A nanobody against an Aureivirga monooxygenase family protein

The target, an antibiotic biosynthesis monooxygenase family protein from Aureivirga: MKKTKDFTNCYAVIFVSERTDFDEEGYQKMAVEIENLVHKQNGFLGLDFGKDEKRITISYWETLEDIKNWKNNPRHQKAIADGKAKWYKNYSLRICKIEKSYDWELL

The starting nanobody, numbered sequentially along its chain: QVQLVESGGGLVQAGGSLRLSCAASGITVSDYIMAWYRQDPGKQRALVARIFYTGYTRYDDSVKGRFTISRDNAKNTVHLQMNSLKPEDTAVYYCNALLTSRNLNYWGQGTQVTVSS

Modelled complex:
């Protein structure tokens, strides 16, 4: 039984952001809601999250159209607008095609 | 313990059909994104077909219209119906199960499909 993920020819969306100090409760509520919703999107294959000085979310998608459909989701659109208005100082977003994929795991 | 066991492979003439089955234990197939991959010697596995939580299906372009992925929740199995088979469909086919909310990913042992001219 293998646990290797294979995302070859799939897509990654790399979102890097810095938060404001504003509205931590609203941000957390939004973050939980959006995370629950994204797991139900067709084409969504998973995500990785990291936080240190910046927040980094990498989401994995089967196709560019799946990414576009998620961007156009009305609840996600509201979260994007609220983010620009109050939650983020800045962010960057990069859409990448995964040319090669493999995993390694210590037993 | 999670197990995915493929069956239904074998030798078939071009133009024929095969039905692959993936029997799951330790998971419920309706809770996972299920997929079939193929592997050619010396190459990485390539997606053939996927069925999402919603039942929405996606296919590699080379098999669209010929292959169909489906779930049978009562038997806890996933199938790949392979019609109009071509010699280039020859490969080892693997069942895959992915649960995105818990980052769980499982593979079967594979089943050989050989299509003769």
């Amino acid at each position: 039984m293998k646990k290797t993920k294979d995302f070859t020819n799939c897509y990654a969306v790399i979102f890097v952001s810095e938060r404001t100090d504003f509205d931590e409760e609203g941000y957390q509520k939004m973050a939980v809601e959006i995370e629950n919703l994204v797991h139900k999107q067709n084409g969504f294959l998973g995500l990785d999250f990291g936080k240190d000085e910046k927040r980094i979310t990498i989401s994995y998608w089967e196709t560019l159209e799946d990414i576009k459909n998620w961007k156009n989701n009305p609840r996600h659109q509201k979260a994007i607008a609220d983010g620009k208005a109050k939650w983020y100082k800045n962010y960057s977003l990069r859409i990448c095609k995964i040319e090669k994929s493999y995993d390694w795991e210590l037993l | 313990q999670v197990q995915l066991v493929e069956s239904g492979g074998g030798l078939v003439q071009a133009g024929g059909s095969l039905r692959l089955s993936c029997a799951a234990s330790g998971i419920t197939v309706s809770d996972y994104i299920m997929a079939w991959y193929r592997q050619d010697p010396g190459k990485q596995r390539a997606l053939v077909a996927r069925i999402f939580y919603t039942g929405y299906t996606r296919y590699d372009d080379s098999v669209k219209g010929r292959f169909t992925i489906s779930r049978d929740n009562a038997k806890n199995t996933v199938h790949l119906q392979m019609n109009s088979l071509k010699p280039e469909d020859t490969a080892v086919y693997y069942c895959n199960a992915l649960l995105t909310s818990r980052n769980l990913n499982y593979w079967g042992q594979g089943t050989q499909v050989t299509v003769s001219s």

The site includes the target's lysine-rich N-terminal segment, a stretch from helical H39 through the N42–F44 loop into the L45–D48 strand, and the acidic pair E62 and D66. The binder's CDR2 faces the loop and the acids, with R50 and R58 forming salt bridges. CDR3 meets H39 and the strand, and joins framework W107 along the N-terminal segment. Nothing here was measured: all structures and binding effects are computed.

Trial 1 makes T100→L in CDR3, and the variant is predicted to bind much more weakly. The threonine hydrogen-bonds to target H39 while nestling against F44, L45 and G46. With leucine, the model finds no reliable placement for the binder. The likely reason is a snug spot that needs the hydroxyl and has little room to spare.

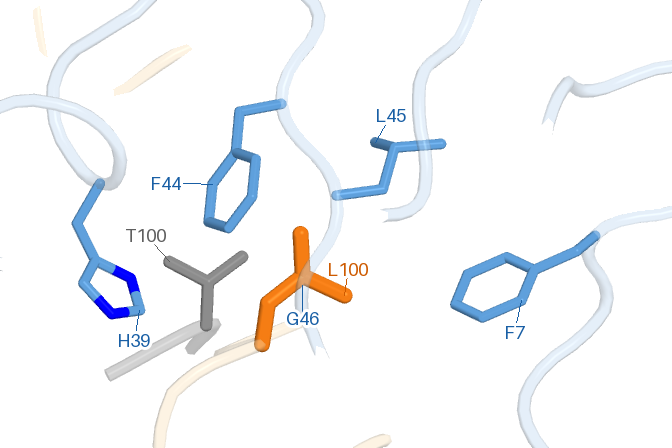
T100→L overlaid on the earlier pose near target H39 and F44–G46, with the old side chain gray, the new one orange and target residues blue. Each close-up shows one of several predicted models, with close polar atoms joined by dashes; some don't hold up in repeat predictions, and the text doesn't count them.

Trial 2 pairs L98→Y with Y106→N and comes out far behind in the prediction. Binder L98 rests on target L45, while Y106 only grazes K3, and the variant's docking is uncertain. Disturbing the leucine pair is a plausible cause, though the swaps are not separated.

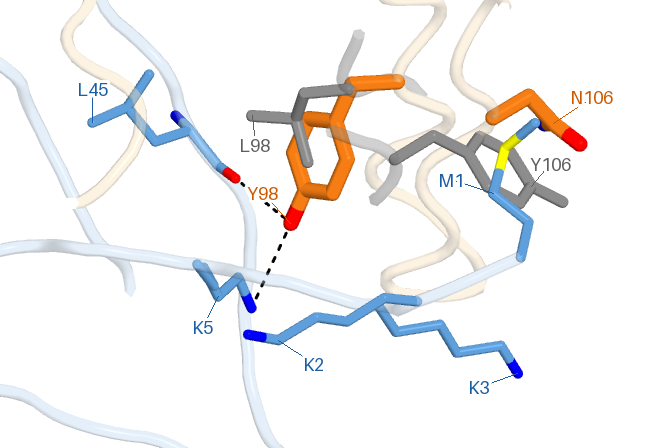
L98→Y and Y106→N, with target M1–K3, K5 and L45.

Trial 3, S101→T, is predicted to bind more weakly. The serine just brushes target H39, yet an added methyl leaves the binding mode unresolved. So light a contact explains little; branching may disturb the loop beside binder T100.

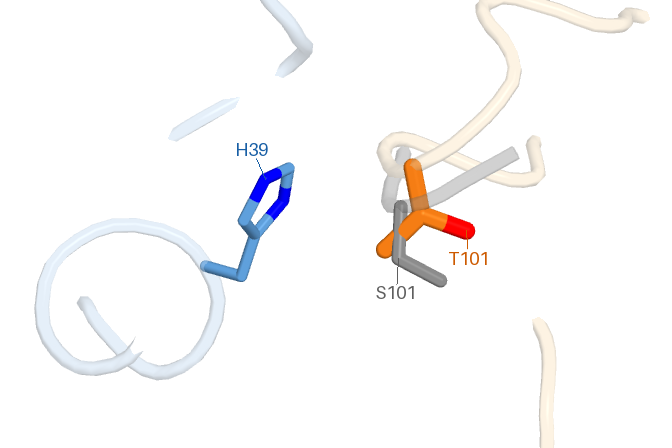
S101→T beside target H39.

Trial 4 combines F52→Q, L98→M and N103→W, and predicted binding falls sharply. The original residues, respectively, cover the target's N42, G43 and E62, touch L45 and hydrogen-bond to K5. No dependable complex emerges, and any of the swaps could be responsible.

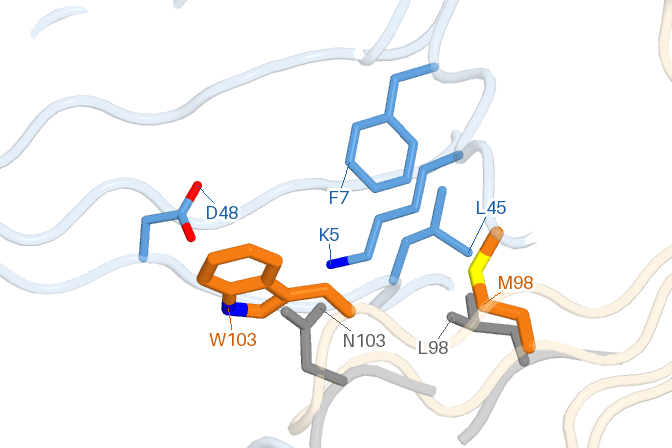
N103→W and L98→M overlaid on the earlier pose, with target K5, F7, L45 and D48.

Trial 5 makes F52→Y and R58→H in CDR2 and comes out ahead in the prediction. Tyrosine keeps a ring against target G43, reaches L45 and adds a hydrogen bond to E62. Histidine gives up arginine's salt bridges to E62 and D66 but hydrogen-bonds to E62. Nearby, binder Y53 gains a bond to the target's K40 backbone, and Y56 one to D66. This network may suit the acidic patch better than an extra charge does. Both swaps enter the working design.

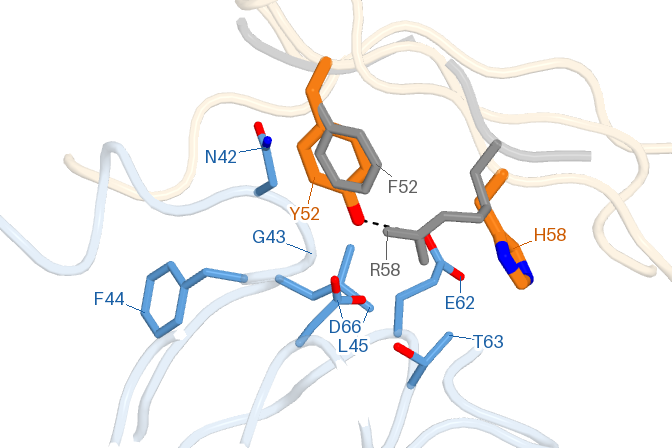
F52→Y and R58→H, with target N42–L45, E62 and D66.

With Y52→W and H58→R, trial 6 is predicted to bind more weakly than the working design. Tryptophan still covers the target loop and bonds to the F44 backbone, and arginine restores the salt bridges. However, the hydrogen bond from position 52 to E62 goes, as do the new bonds from binder Y53 and Y56. The salt bridges apparently do not compensate.

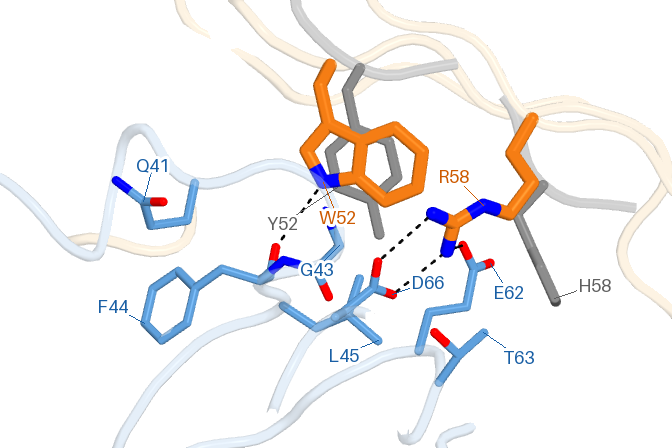
Y52→W and H58→R, with target G43–L45, E62 and D66.

Trial 7 introduces Y52→L, Y53→M and S101→I, and lands far behind in the prediction, without a settled orientation. It removes both Y52's bond to target E62 and the Y53 ring that lies along K40. It also puts a branched residue beside target H39, as trial 3 did, so there are several suspects.

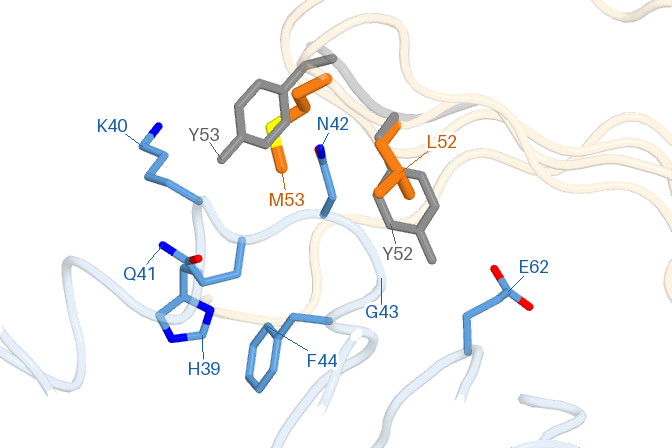
Y52→L and Y53→M overlaid on the earlier pose, with target H39–F44 and E62.

Trial 8 tries Y52→R with N105→L, and the model expects much weaker binding. Arginine might seem a match for target E62, but it replaces the ring against G43 and L45. Leucine, meanwhile, lacks the amide with which N105 bonds to the target's K3 and T4 backbone. The variant cannot be placed with confidence.

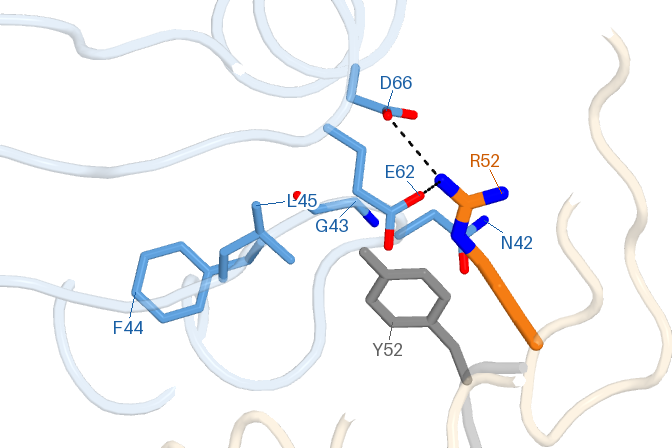
Y52→R, with target N42–L45, E62 and D66.

Trial 9 makes N105→L alone and is predicted to bind more tightly. Leucine trades those backbone bonds for contact along target K3, T4 and K5, plausibly using the lysines' hydrocarbon stems. Binder T54 also settles against N42, although Y53 loses its bond to K40. The swap joins the working design, and it points to Y52→R as the trouble in trial 8.

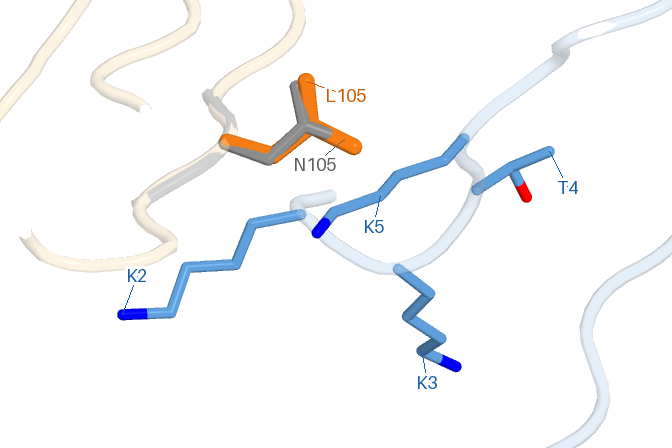
N105→L along target K2–K5.

Trial 10, H58→R with L99→Q, comes out far behind in the prediction. Arginine again bridges to target E62 and D66, but binder Y56 loses its bond to D66, Y52 leaves L45 and T54 eases off N42. Arginine may be displacing its neighbours. Position 99 has no persistent target contact either way, though an effect on CDR3's shape remains possible.

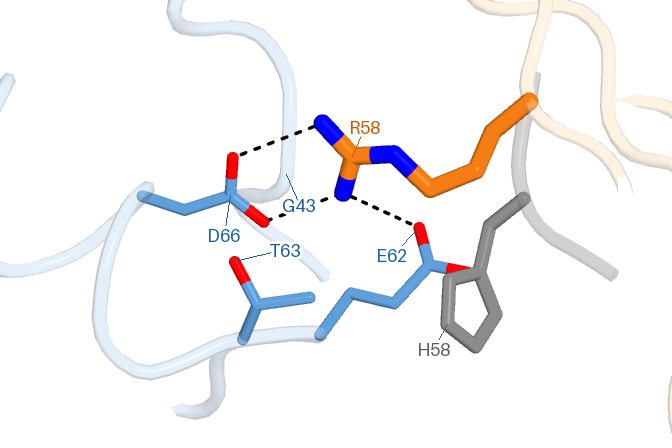
H58→R, with target G43, E62, T63 and D66.

For trial 11, I33→Y and T100→Q, predicted binding is much weaker and the docking unreliable. CDR1's I33 only skims target F44, while T100 sits closely against H39 and F44–G46. Glutamine can hydrogen-bond, so size may matter at 100 as well as polarity, though the bulky tyrosine could also be at fault.

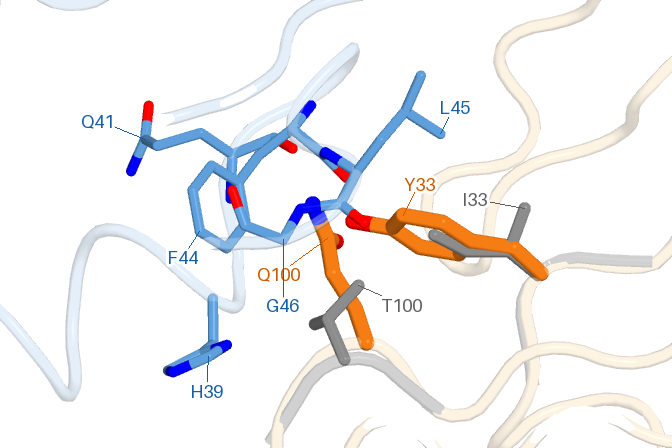
T100→Q and I33→Y overlaid on the earlier pose, with target H39 and F44–G46.

Trial 12 couples H58→R with L105→D and falls far behind in the prediction, with no convincing complex. Aspartate looks complementary to the target's lysines, but it sacrifices leucine's nonpolar contact with K3–K5. The arginine, replacing a histidine that leans on E62, may share the blame.

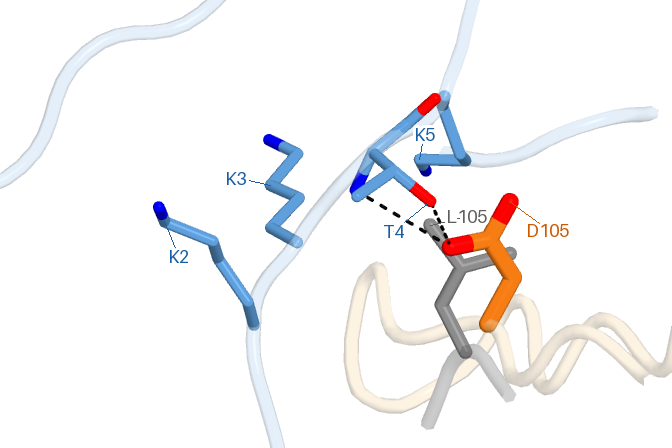
L105→D, with target K2–K5.

Trial 13 makes S101→N, N103→Y and L105→T, and is predicted to bind much more weakly. Asparagine still touches target H39, but the backbone hydrogen bond from 101 disappears. Tyrosine lies against K5 and bonds to D48, while threonine replaces leucine's packing with bonds to the K2 and T4 backbone. The new polar contacts seem not to repay what is lost.

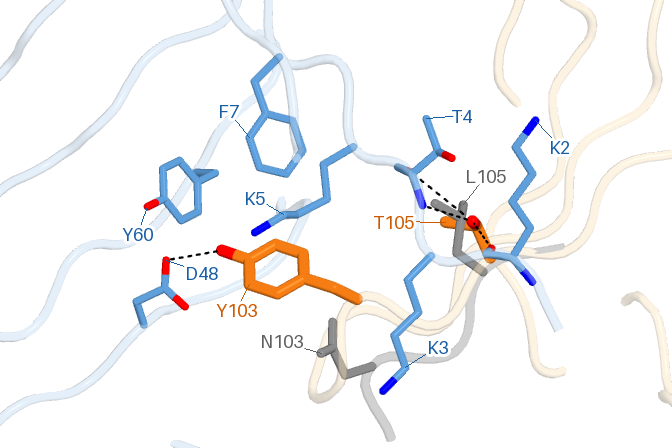
L105→T and N103→Y, with target K2–K5, F7 and D48.

Trial 14 brings I33→R, R50→L and Y52→V, and the prediction puts it far behind. Binder R50 and Y52 both touch target L45 and engage E62, by salt bridge and hydrogen bond respectively. Aliphatic replacements can make neither bond, which may explain why no stable arrangement is found. The added charge near target F44 is another possibility.

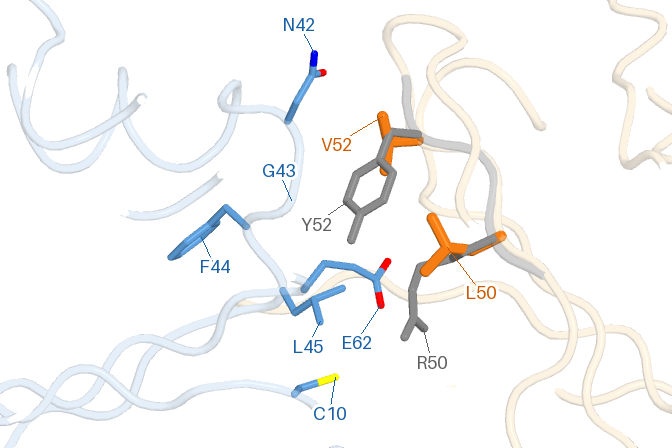
Y52→V and R50→L overlaid on the earlier pose, with target N42–L45 and E62.

In trial 15, Y52→L and Y106→G give much weaker predicted binding and an ill-defined complex. Y106 has no lasting target contact here, so losing Y52's ring over the target loop and its bond to E62 is the readier explanation. Glycine could also loosen CDR3.

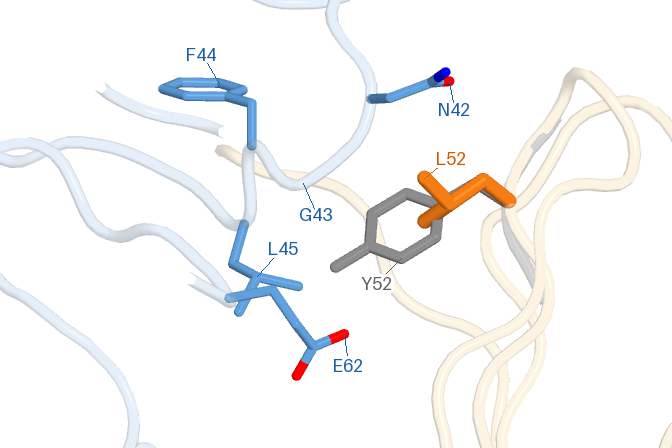
Y52→L overlaid on the earlier pose, with target N42–L45 and E62.

Trial 16, R50→K with S101→G, is also predicted to bind far more weakly, with uncertain docking. Lysine keeps the charge but may not reproduce arginine's fit against target L45 and E62. Glycine removes the side chain touching H39 and adds flexibility, so neither swap can be singled out.

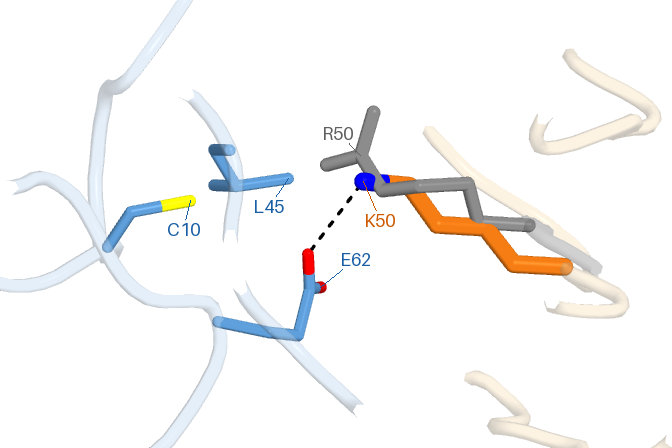
R50→K, with target C10, L45 and E62.

Trial 17 combines T54→S, Y56→L and L105→W and comes out ahead in the prediction. Serine keeps the hydrogen bond to target N42, and leucine still touches N42 while giving up D66. Tryptophan shifts the contact from target K3–K5 to K5, D6 and F7. Binder Y37, L98 and Y106 pick up target D6, L45 and M1, respectively, while S101 and N103 lose their bonds to H39 and K5. Broader packing on the N-terminal segment is a plausible source of the gain, but no swap is isolated. All three pass into the working design.

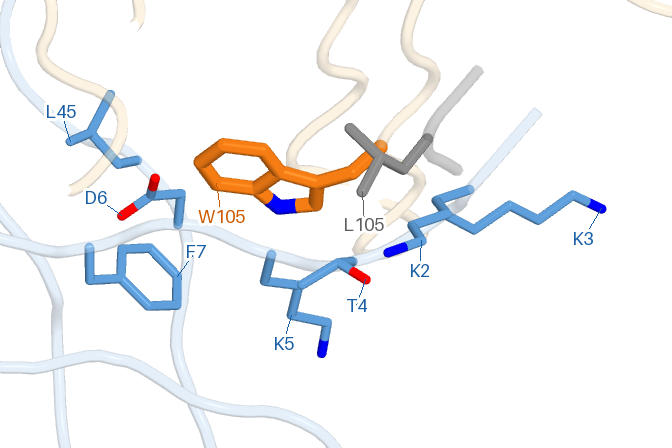
L105→W, with target K2–F7 and L45.

Trial 18 makes S54→E and Y106→G, and predicted binding drops steeply, leaving no trustworthy placement. Glutamate replaces the small hydroxyl bonded to target N42, and glycine removes a ring that now lies against M1 and K3. Either loss could matter.

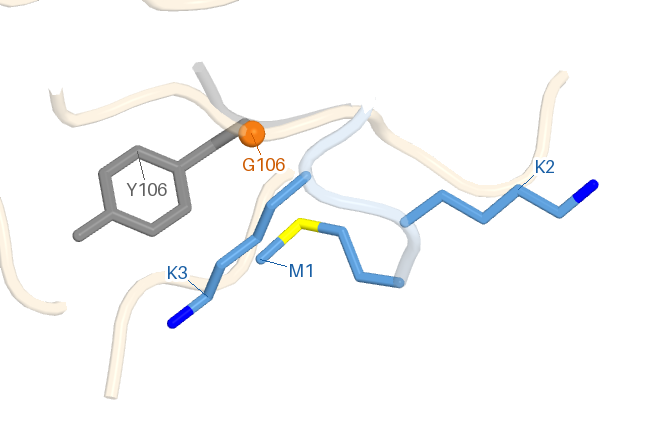
Y106→G overlaid on the earlier pose, with target M1–K3.

Trial 19, with Y52→Q, S54→H and Y106→F, comes out far behind in the prediction and has no clear binding mode. Phenylalanine keeps a ring available for target M1 and K3, so suspicion falls more on CDR2, which loses its ring over G43 and gains bulk beside N42.

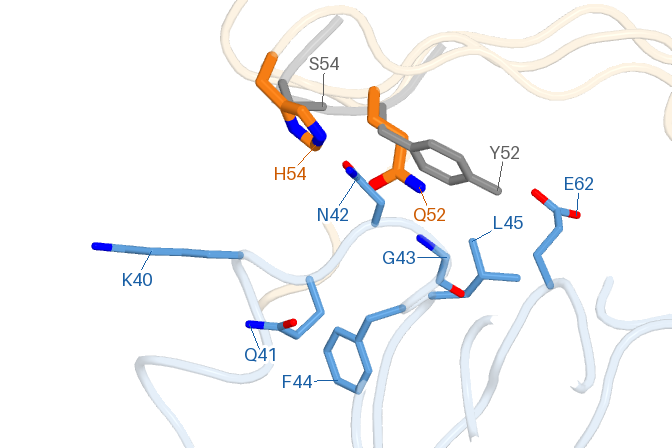
Y52→Q and S54→H overlaid on the earlier pose, with target K40–L45 and E62.

The best design overall is that of trial 17, which differs from the start by F52→Y, T54→S, Y56→L, R58→H and N105→W. Its interface is confidently modelled, and it is predicted to bind far more tightly than the starting nanobody.

Its sequence: QVQLVESGGGLVQAGGSLRLSCAASGITVSDYIMAWYRQDPGKQRALVARIYYSGLTHYDDSVKGRFTISRDNAKNTVHLQMNSLKPEDTAVYYCNALLTSRNLWYWGQGTQVTVSS

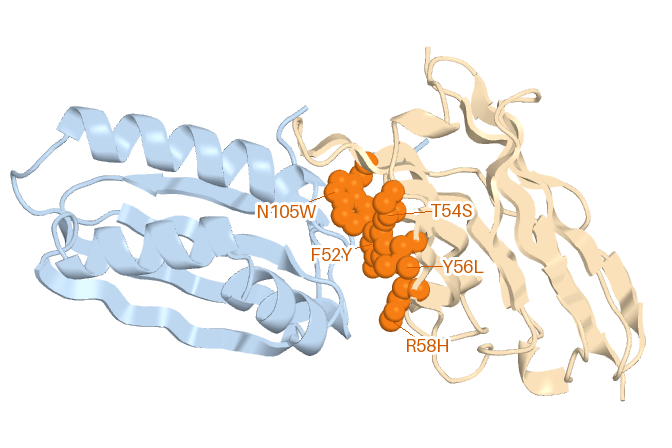
The final complex, with the target pale blue, the binder pale orange and side chains that differ from the start as orange spheres.

Against the target's N42–L45 stretch and E62, the predictions favor binder R50 for its salt bridge and Y52 for a flat ring with a hydrogen-bonding tip. They favor histidine at 58 beside that tyrosine, and a small hydroxyl at 54 for target N42, which L56 also covers. At target H39 and the strand, they favor compact T100 and S101, with L98 against L45. Along the N-terminal segment, they favor a sizeable hydrophobic residue at 105, leucine or tryptophan, supported by aromatic Y37, Y106 and W107.

The clearest things to avoid are added bulk at 100 or 101 and arginine at 52. Other nonaromatic residues at 52, a return to arginine at 58, and small polar or acidic residues at 105 also fare poorly, though only in combined swaps. Despite the target's many charges, the predictions lean toward close packing and well-placed hydrogen bonds over additional charge pairing.